Mutating a minibinder against a peroxiredoxin-like protein

The target is a peroxiredoxin-like protein from Planctomycetia.

Target sequence: MSDSNGNVVIILTAGKADNGKNATMAFSCGVSSLAIAKPTVIFLTSDGAVWGFDGSALGIAVQGFPPLEALIENYLQEGGRIILCSVCSRTCSAGKPSDMYPTKTLSGIEIGGFATVLDLAIGGTTISF

Starting binder: GDEEMLQILLEGAKAIQDKMLRKAARELGASPEELARMRKEFKLQRKMMADWFREIMAEKRNN

Predicted starting complex, target first:
Amino acid sequence: MSDSNGNVVIILTAGKADNGKNATMAFSCGVSSLAIAKPTVIFLTSDGAVWGFDGSALGIAVQGFPPLEALIENYLQEGGRIILCSVCSRTCSAGKPSDMYPTKTLSGIEIGGFATVLDLAIGGTTISF
Amino acid sequence: GDEEMLQILLEGAKAIQDKMLRKAARELGASPEELARMRKEFKLQRKMMADWFREIMAEKRNN
């Protein structure tokens, strides 16, 4: 039980500046990973913390891929984990307090730190976007 | 690393697409010609996903 580590850890650092290109690929990898039964975590840090907030993916559609909000919803529905970096939410302008107070985080996400992500990555597959 | 994630991306996409092909054949009565067309389109989609993945990783190496 505790011996196997088939974890896939995806670190998403890119926000909205690239028009959702990196986020779209990150969640596509996450959906694909779940489709072959790999436990998967997407860690939202740096500018990527923006994706942890409700409504952030609205209107973002990269040609050739499903809309980002649909990718995120599918990822969660299939059992994917999203961890929002607590440190980044305190220091990052993308998640500044005034925007957060009237807006919820995505339903079903977790709040966590780098130590949690590092523990999950040991013996698994890791990539950053 | 990058190669492992690319393999996961493509294997997962193929698994999803193969389920869609089986549904089209069994439930929607797709003809052999329609299935062949869908299979070609799915292969092109996977190639585009791979090309885009490699482009993103190449951009990171240049930055």

All structures here are computed, and every verdict on binding is a prediction drawn from a modelled interface, not a measurement.

1. What happens when the starting binder, our first reference, receives D2→Y, L9→K and M49→Y? Result: Predicted binding is greatly reduced, and the reference stands. In helix 1, L9 lies against target S28 and C29, whereas K9 hydrogen-bonds to target Q63 in a different pose. Y49, in helix 2, adds target Q63 and G64 to the existing F65 contact, while position 2 loses its faint touch on target I127. A charge may be unwelcome in leucine's place, but the three effects cannot be separated.

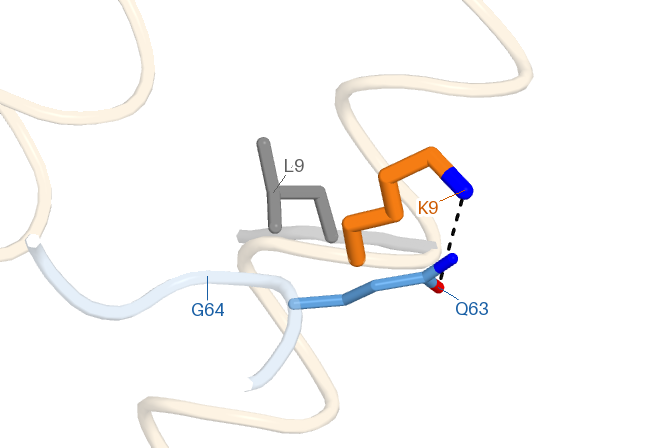
L9→K near target Q63 and G64, with the old side chain gray, the new one orange and target residues blue. Here and below, any dashes link polar atoms that lie close in one sampled model; the discussion ignores those that don't recur across predictions.

2. Does L28→D, alone in helix 1, make a difference? Result: It is predicted to improve binding, and this design becomes the reference. Neither residue keeps a steady contact with the target, so the contacts do not explain the gain.

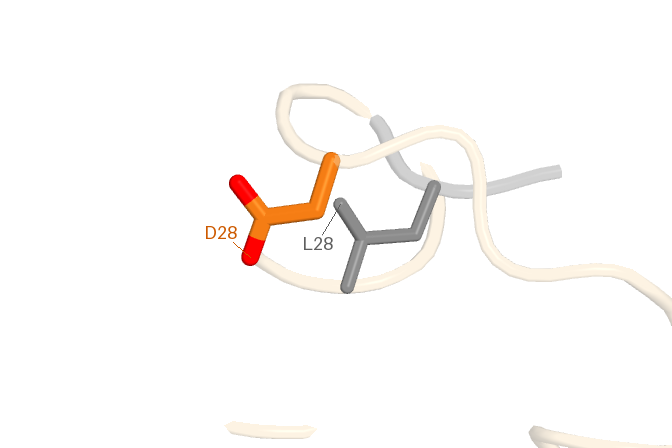
L28→D, with no target residue close enough to draw.

3. How does the binder fare with D2→E, M49→R and W52→L? Result: The modelled interface deteriorates sharply, and the mutations are dropped. In the reference, D2 only grazes target I127, M49 rests on target F65, and W52 meets target K21, V62 and F65. The variant cannot be placed reliably. One possible cause is the charge that arginine brings to a nonpolar contact.

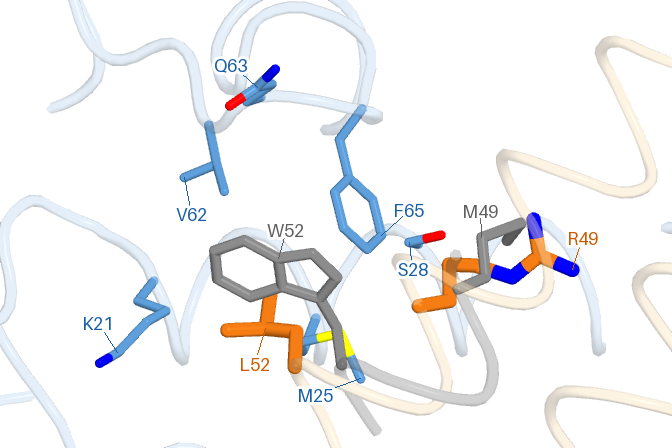
W52→L and M49→R with target K21, M25, V62 and F65.

4. What about A13→K and I16→D in helix 1, with F53→L in helix 2? Result: The set is predicted to be highly damaging and is not kept. Beforehand, A13 has a backbone hydrogen bond with target S32, I16 touches target A35, and F53 nestles among target M25, C29, I127 and F129. Afterwards, no dependable pose emerges. Two new charges and the loss of an aromatic ring plausibly suit this largely nonpolar surface poorly.

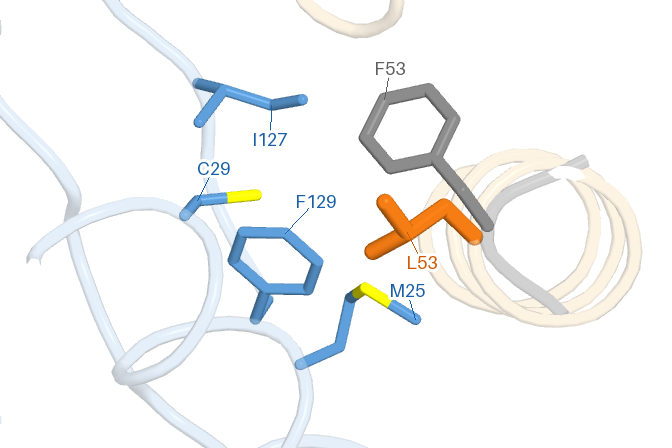
F53→L with target M25, C29, I127 and F129.

5. Suppose helix 2 takes M49→I, I56→Y and K60→E: what follows? Result: Predicted binding falls steeply, so the reference stays. The original residues contact target F65 (from M49), K21 and M25 (from I56), and F129 (from I56 and K60), while the variant's placement is uncertain. Branching at 49, bulk at 56 or reversed charge at 60 could each disturb the fit.

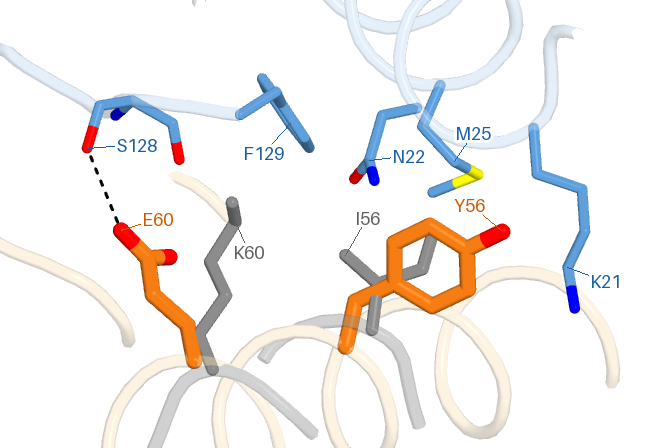
I56→Y and K60→E beside target K21, N22, M25, S128 and F129.

6. What do I16→R, E59→A and K60→L do together? Result: They are predicted to impair binding severely and are discarded. In the reference, I16 leans on target A35, E59 forms a salt bridge with target K21, and K60 lies along target F129. Alanine cannot keep that charge pair, but without a credible new pose the blame remains unassigned.

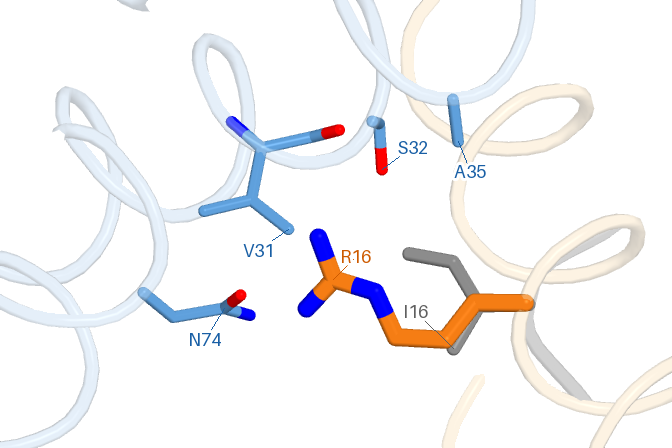
I16→R near target V31, S32, A35 and N74.

7. Where do E11→K, R37→E and W52→L lead? Result: The modelled interface improves, and all three enter the reference. K11 contacts target I36 as glutamate did, and position 37 has no lasting contact before or after. L52 keeps target K21 and F65 and trades V62 for M25, while binder I56 gains target N22. Leucine evidently can replace the large ring here, which casts more suspicion on M49→R in round 3, although no single mutation can claim this gain.

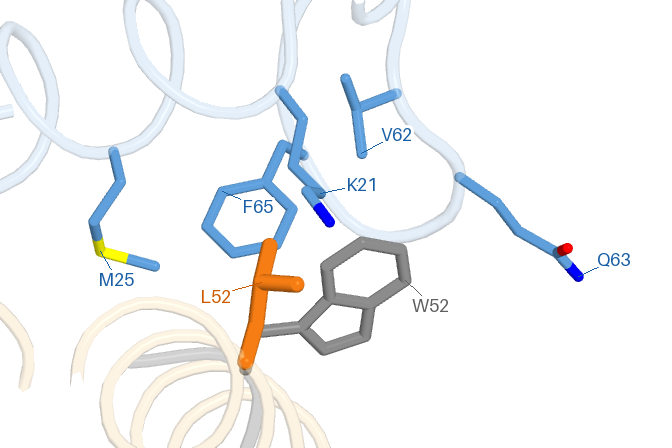
W52→L among target K21, M25, V62, Q63 and F65.

8. How does helix 2 respond to E34→R, A36→E and M49→Q? Result: Predicted binding is much reduced, and the reference is retained. Binder E34 and A36 have no steady target partners, whereas M49 sits against target F65. The variant finds no reliable arrangement. Since glutamine is similar in length to methionine but polar, a lost hydrophobic contact is the likeliest reading.

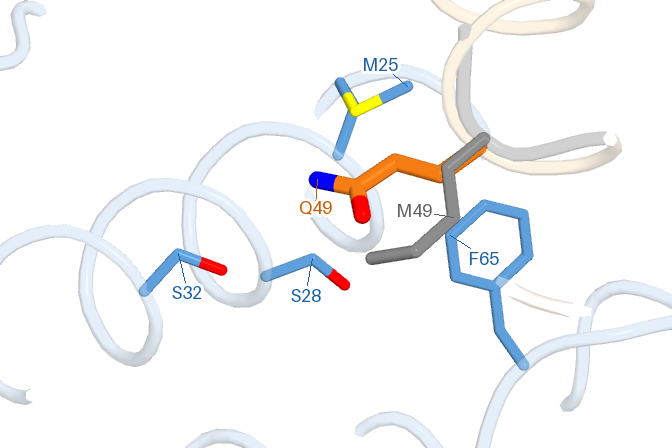
M49→Q with target M25, S28, S32 and F65.

9. What should we expect from A13→D, L52→A and F53→Q? Result: The modelled interface deteriorates badly, and none is carried forward. In the reference, L52 and F53 together cover target K21, M25, C29, F65, I127 and F129, and A13 adjoins target S32. No trustworthy pose remains. Shrinking one hydrophobic side chain and making its neighbour polar probably strips away central packing, and the charge at 13 may add to the cost.

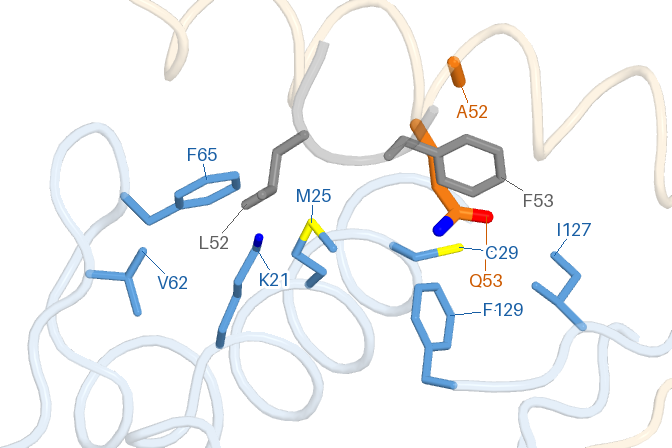
F53→Q and L52→A facing target K21, M25, C29, F65, I127 and F129.

10. And if helix 1 carries L9→N, K11→H and A13→V? Result: This combination is predicted to be very damaging and is set aside. L9 normally contacts target M25, S28 and C29, K11 meets target I36, and both L9 and A13 have backbone hydrogen bonds with target S32. The new contacts are unresolved. Asparagine may be too polar, or valine too bulky, for the helix to lie close.

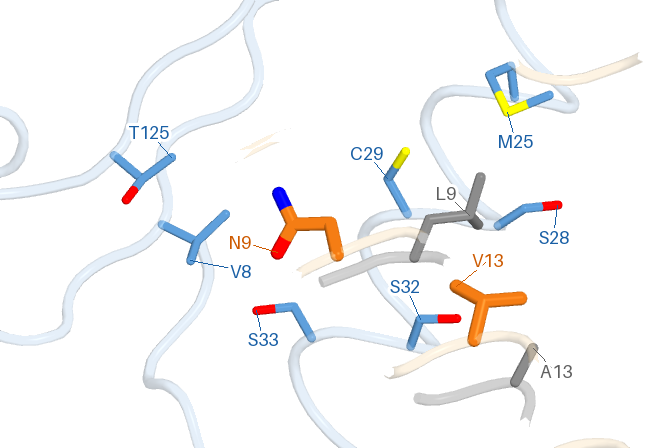
L9→N and A13→V near target M25, S28, C29 and S32.

11. What comes of E4→V, L9→M and L52→Y? Result: Predicted binding drops a long way, leaving the reference in place. E4 only brushes target T125, but L9 and L52 both pack against target M25 and nearby residues. The model cannot settle the variant on the target. All three replacements are fairly hydrophobic, which suggests that shape matters as well as oiliness.

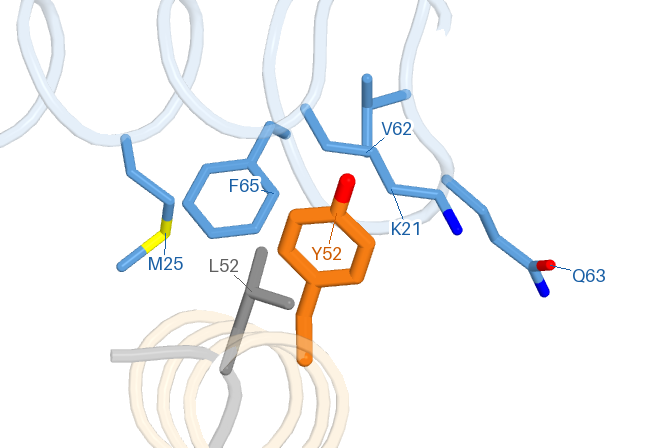
L52→Y with target K21, M25, V62, Q63 and F65.

12. How do L9→S, A13→P and M57→L play out? Result: They are predicted to impair binding heavily and are left behind. The reference holds L9 and A13 beside target S32, and M57 against target I127 and F129; the variant has no convincing placement. Serine offers little packing surface and proline tends to break helices, so either might unseat helix 1. The effect of L57 cannot be told apart.

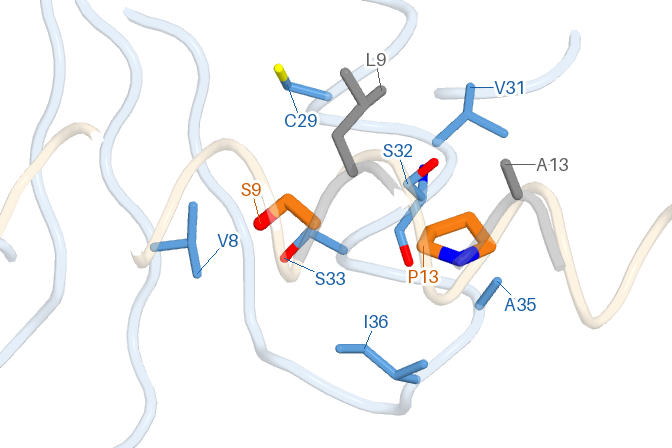
L9→S and A13→P beside target C29, S32, S33 and I36.

13. Does K23→R in helix 1 shift anything? Result: Predicted binding is essentially unchanged, and the reference keeps lysine. Both side chains are positive, and neither steadily touches the target, which is consistent with a neutral swap.

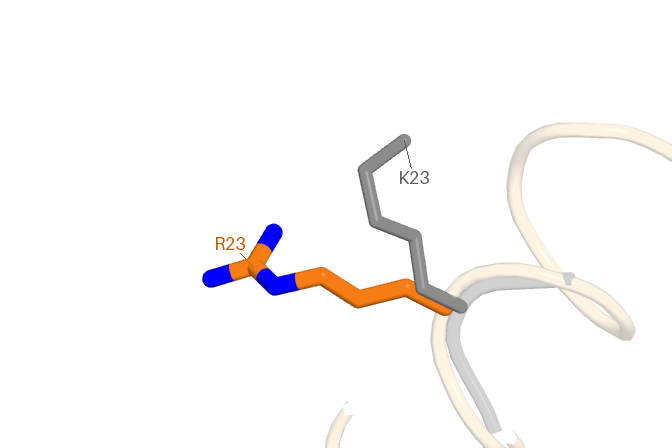
K23→R, with no target residue within drawing range.

14. What is the effect of D2→S, F53→M and E59→D? Result: Predicted binding is reduced, so the reference holds. Position 2 still grazes target I127, and D59 preserves the salt bridge with target K21. M53, however, keeps only target M25 and F129, losing C29 and I127. A flexible methionine seems to fill this site less fully than a broad ring.

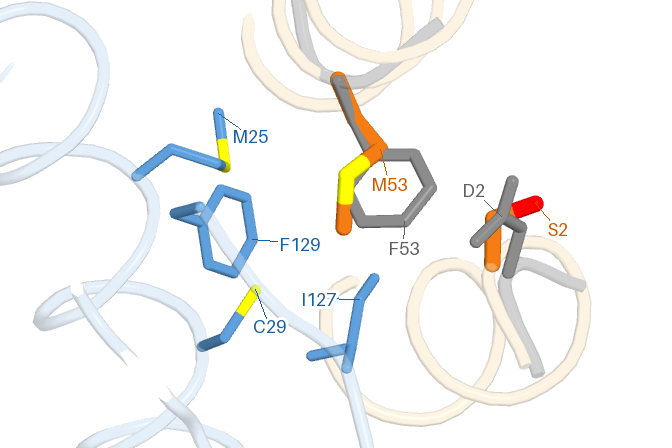
F53→M and D2→S with target M25, C29, I127 and F129.

15. What if D2→E comes with K40→R and M48→I? Result: The trio is predicted to be advantageous and gives the new reference. E2 skims target I127 as aspartate did, and position 40 in helix 2 remains without a steady contact. At 48, a faint touch moves from target Q63 and G64 to F65. Such marginal changes do not account for the improvement.

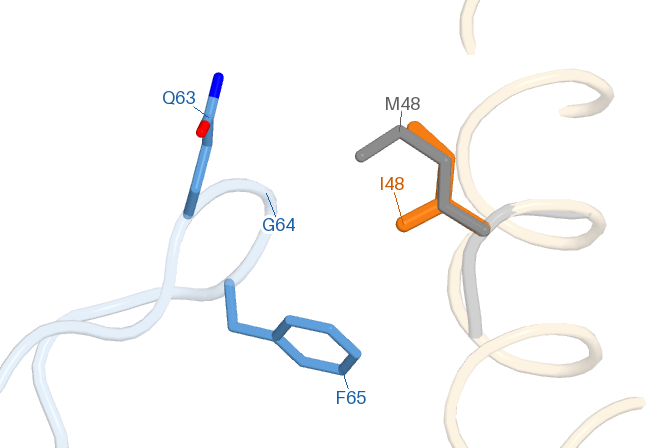
M48→I near target Q63, G64 and F65.

16. How does the design take M5→G, L52→P and E55→Y? Result: The modelled interface deteriorates drastically, and the set is rejected. Before mutation, M5 fits against target V8, C29 and I127, L52 covers target K21, M25 and F65, and E55 pairs with the charge of target K21. No secure pose follows. Glycine and proline both tend to destabilize helices, so the fold may suffer along with the packing and the salt bridge.

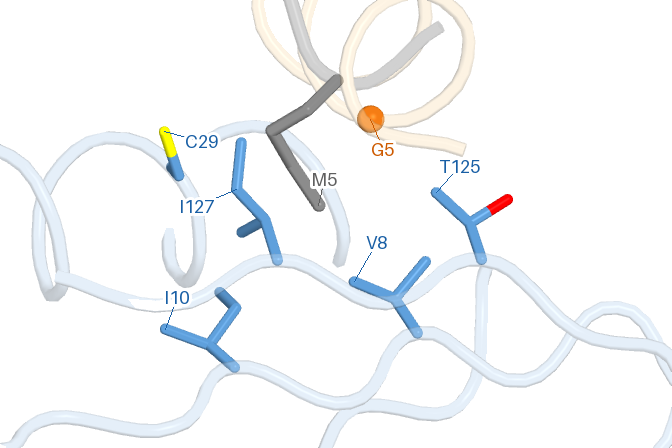
M5→G with target V8, I10, C29, T125 and I127.

17. What does K11→I do by itself? Result: It is predicted to impair binding greatly, and lysine stays. K11 lies against target I36, yet the isoleucine variant cannot be positioned with confidence. Glutamate also makes that contact, so this helix 1 site may prefer a flexible side chain whose stem packs while its charged tip reaches water.

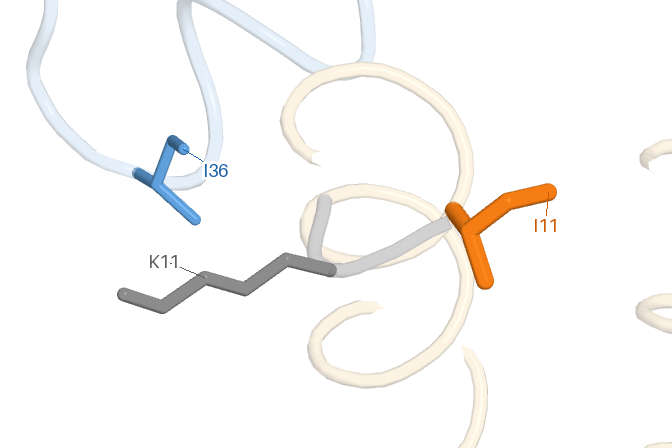
K11→I beside target I36.

18. And I8→Y alone, one turn earlier? Result: Predicted binding is sharply reduced, and isoleucine is retained. I8 sits among target S33, I36, K38 and T125, whereas tyrosine yields no well-defined complex. Its long, rigid ring is probably too large for that space.

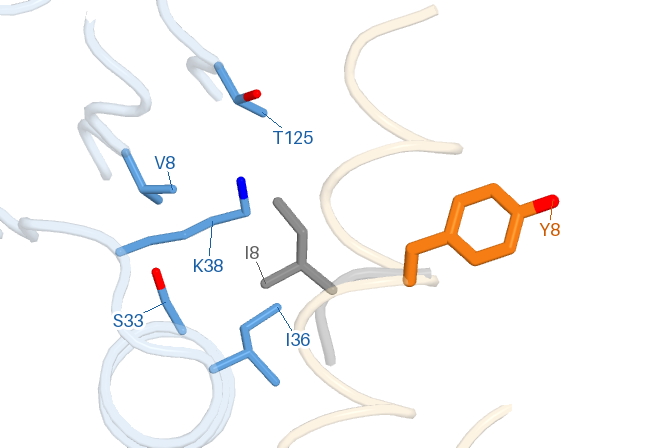
I8→Y among target V8, S33, I36, K38 and T125.

19. What happens with E59→D on its own? Result: It is predicted to be tolerated, with no clear change, and the reference keeps glutamate. The shorter acid still forms a salt bridge with target K21. This points to F53→M as the likelier source of the loss in round 14, though D2→S is not excluded.

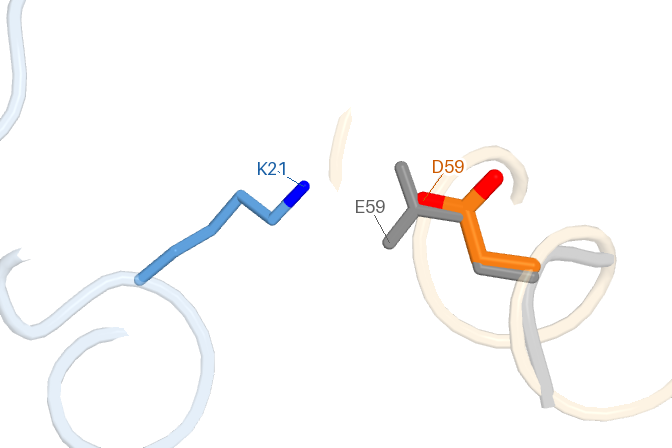
E59→D beside target K21.

The best design overall comes from round 15, with a confidently modelled interface and predicted binding far better than at the start. It carries D2→E, E11→K, L28→D, R37→E, K40→R, M48→I and W52→L.

Final binder: GEEEMLQILLKGAKAIQDKMLRKAAREDGASPEELAEMRREFKLQRKIMADLFREIMAEKRNN

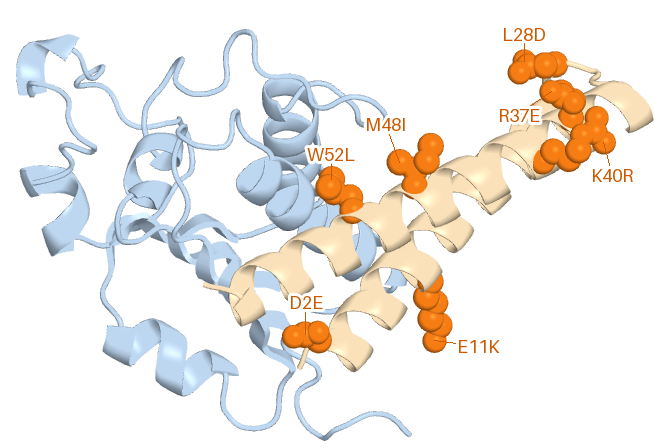
The final complex, with the target pale blue, the binder pale orange and side chains that differ from the start as orange spheres.

So what does this target want from a binder? The predictions favor two helices presenting well-fitted hydrophobic side chains. On helix 1, M5, I8, L9 and I16 cover the target surface around V8, C29, A35 and I36, with small A13 beside target S32. On helix 2, M49, L52, F53, I56 and M57 cover target M25, F65, I127 and F129. An aromatic ring appears preferable at 53, while leucine suffices at 52.

Around this core, the predictions favor a flexible charged residue at binder position 11, acids at 55 and 59 facing target K21 (either length serves at 59), and K60, which rests on target F129 and hydrogen-bonds to target N22. They disfavor tyrosine at 8 and isoleucine at 11. Less certainly, because the mutations come in groups, they disfavor polar or charged replacements in the hydrophobic core, and proline or glycine within the helices. Positions away from the interface also deserve attention, since L28→D alone improves predicted binding without a steady target contact.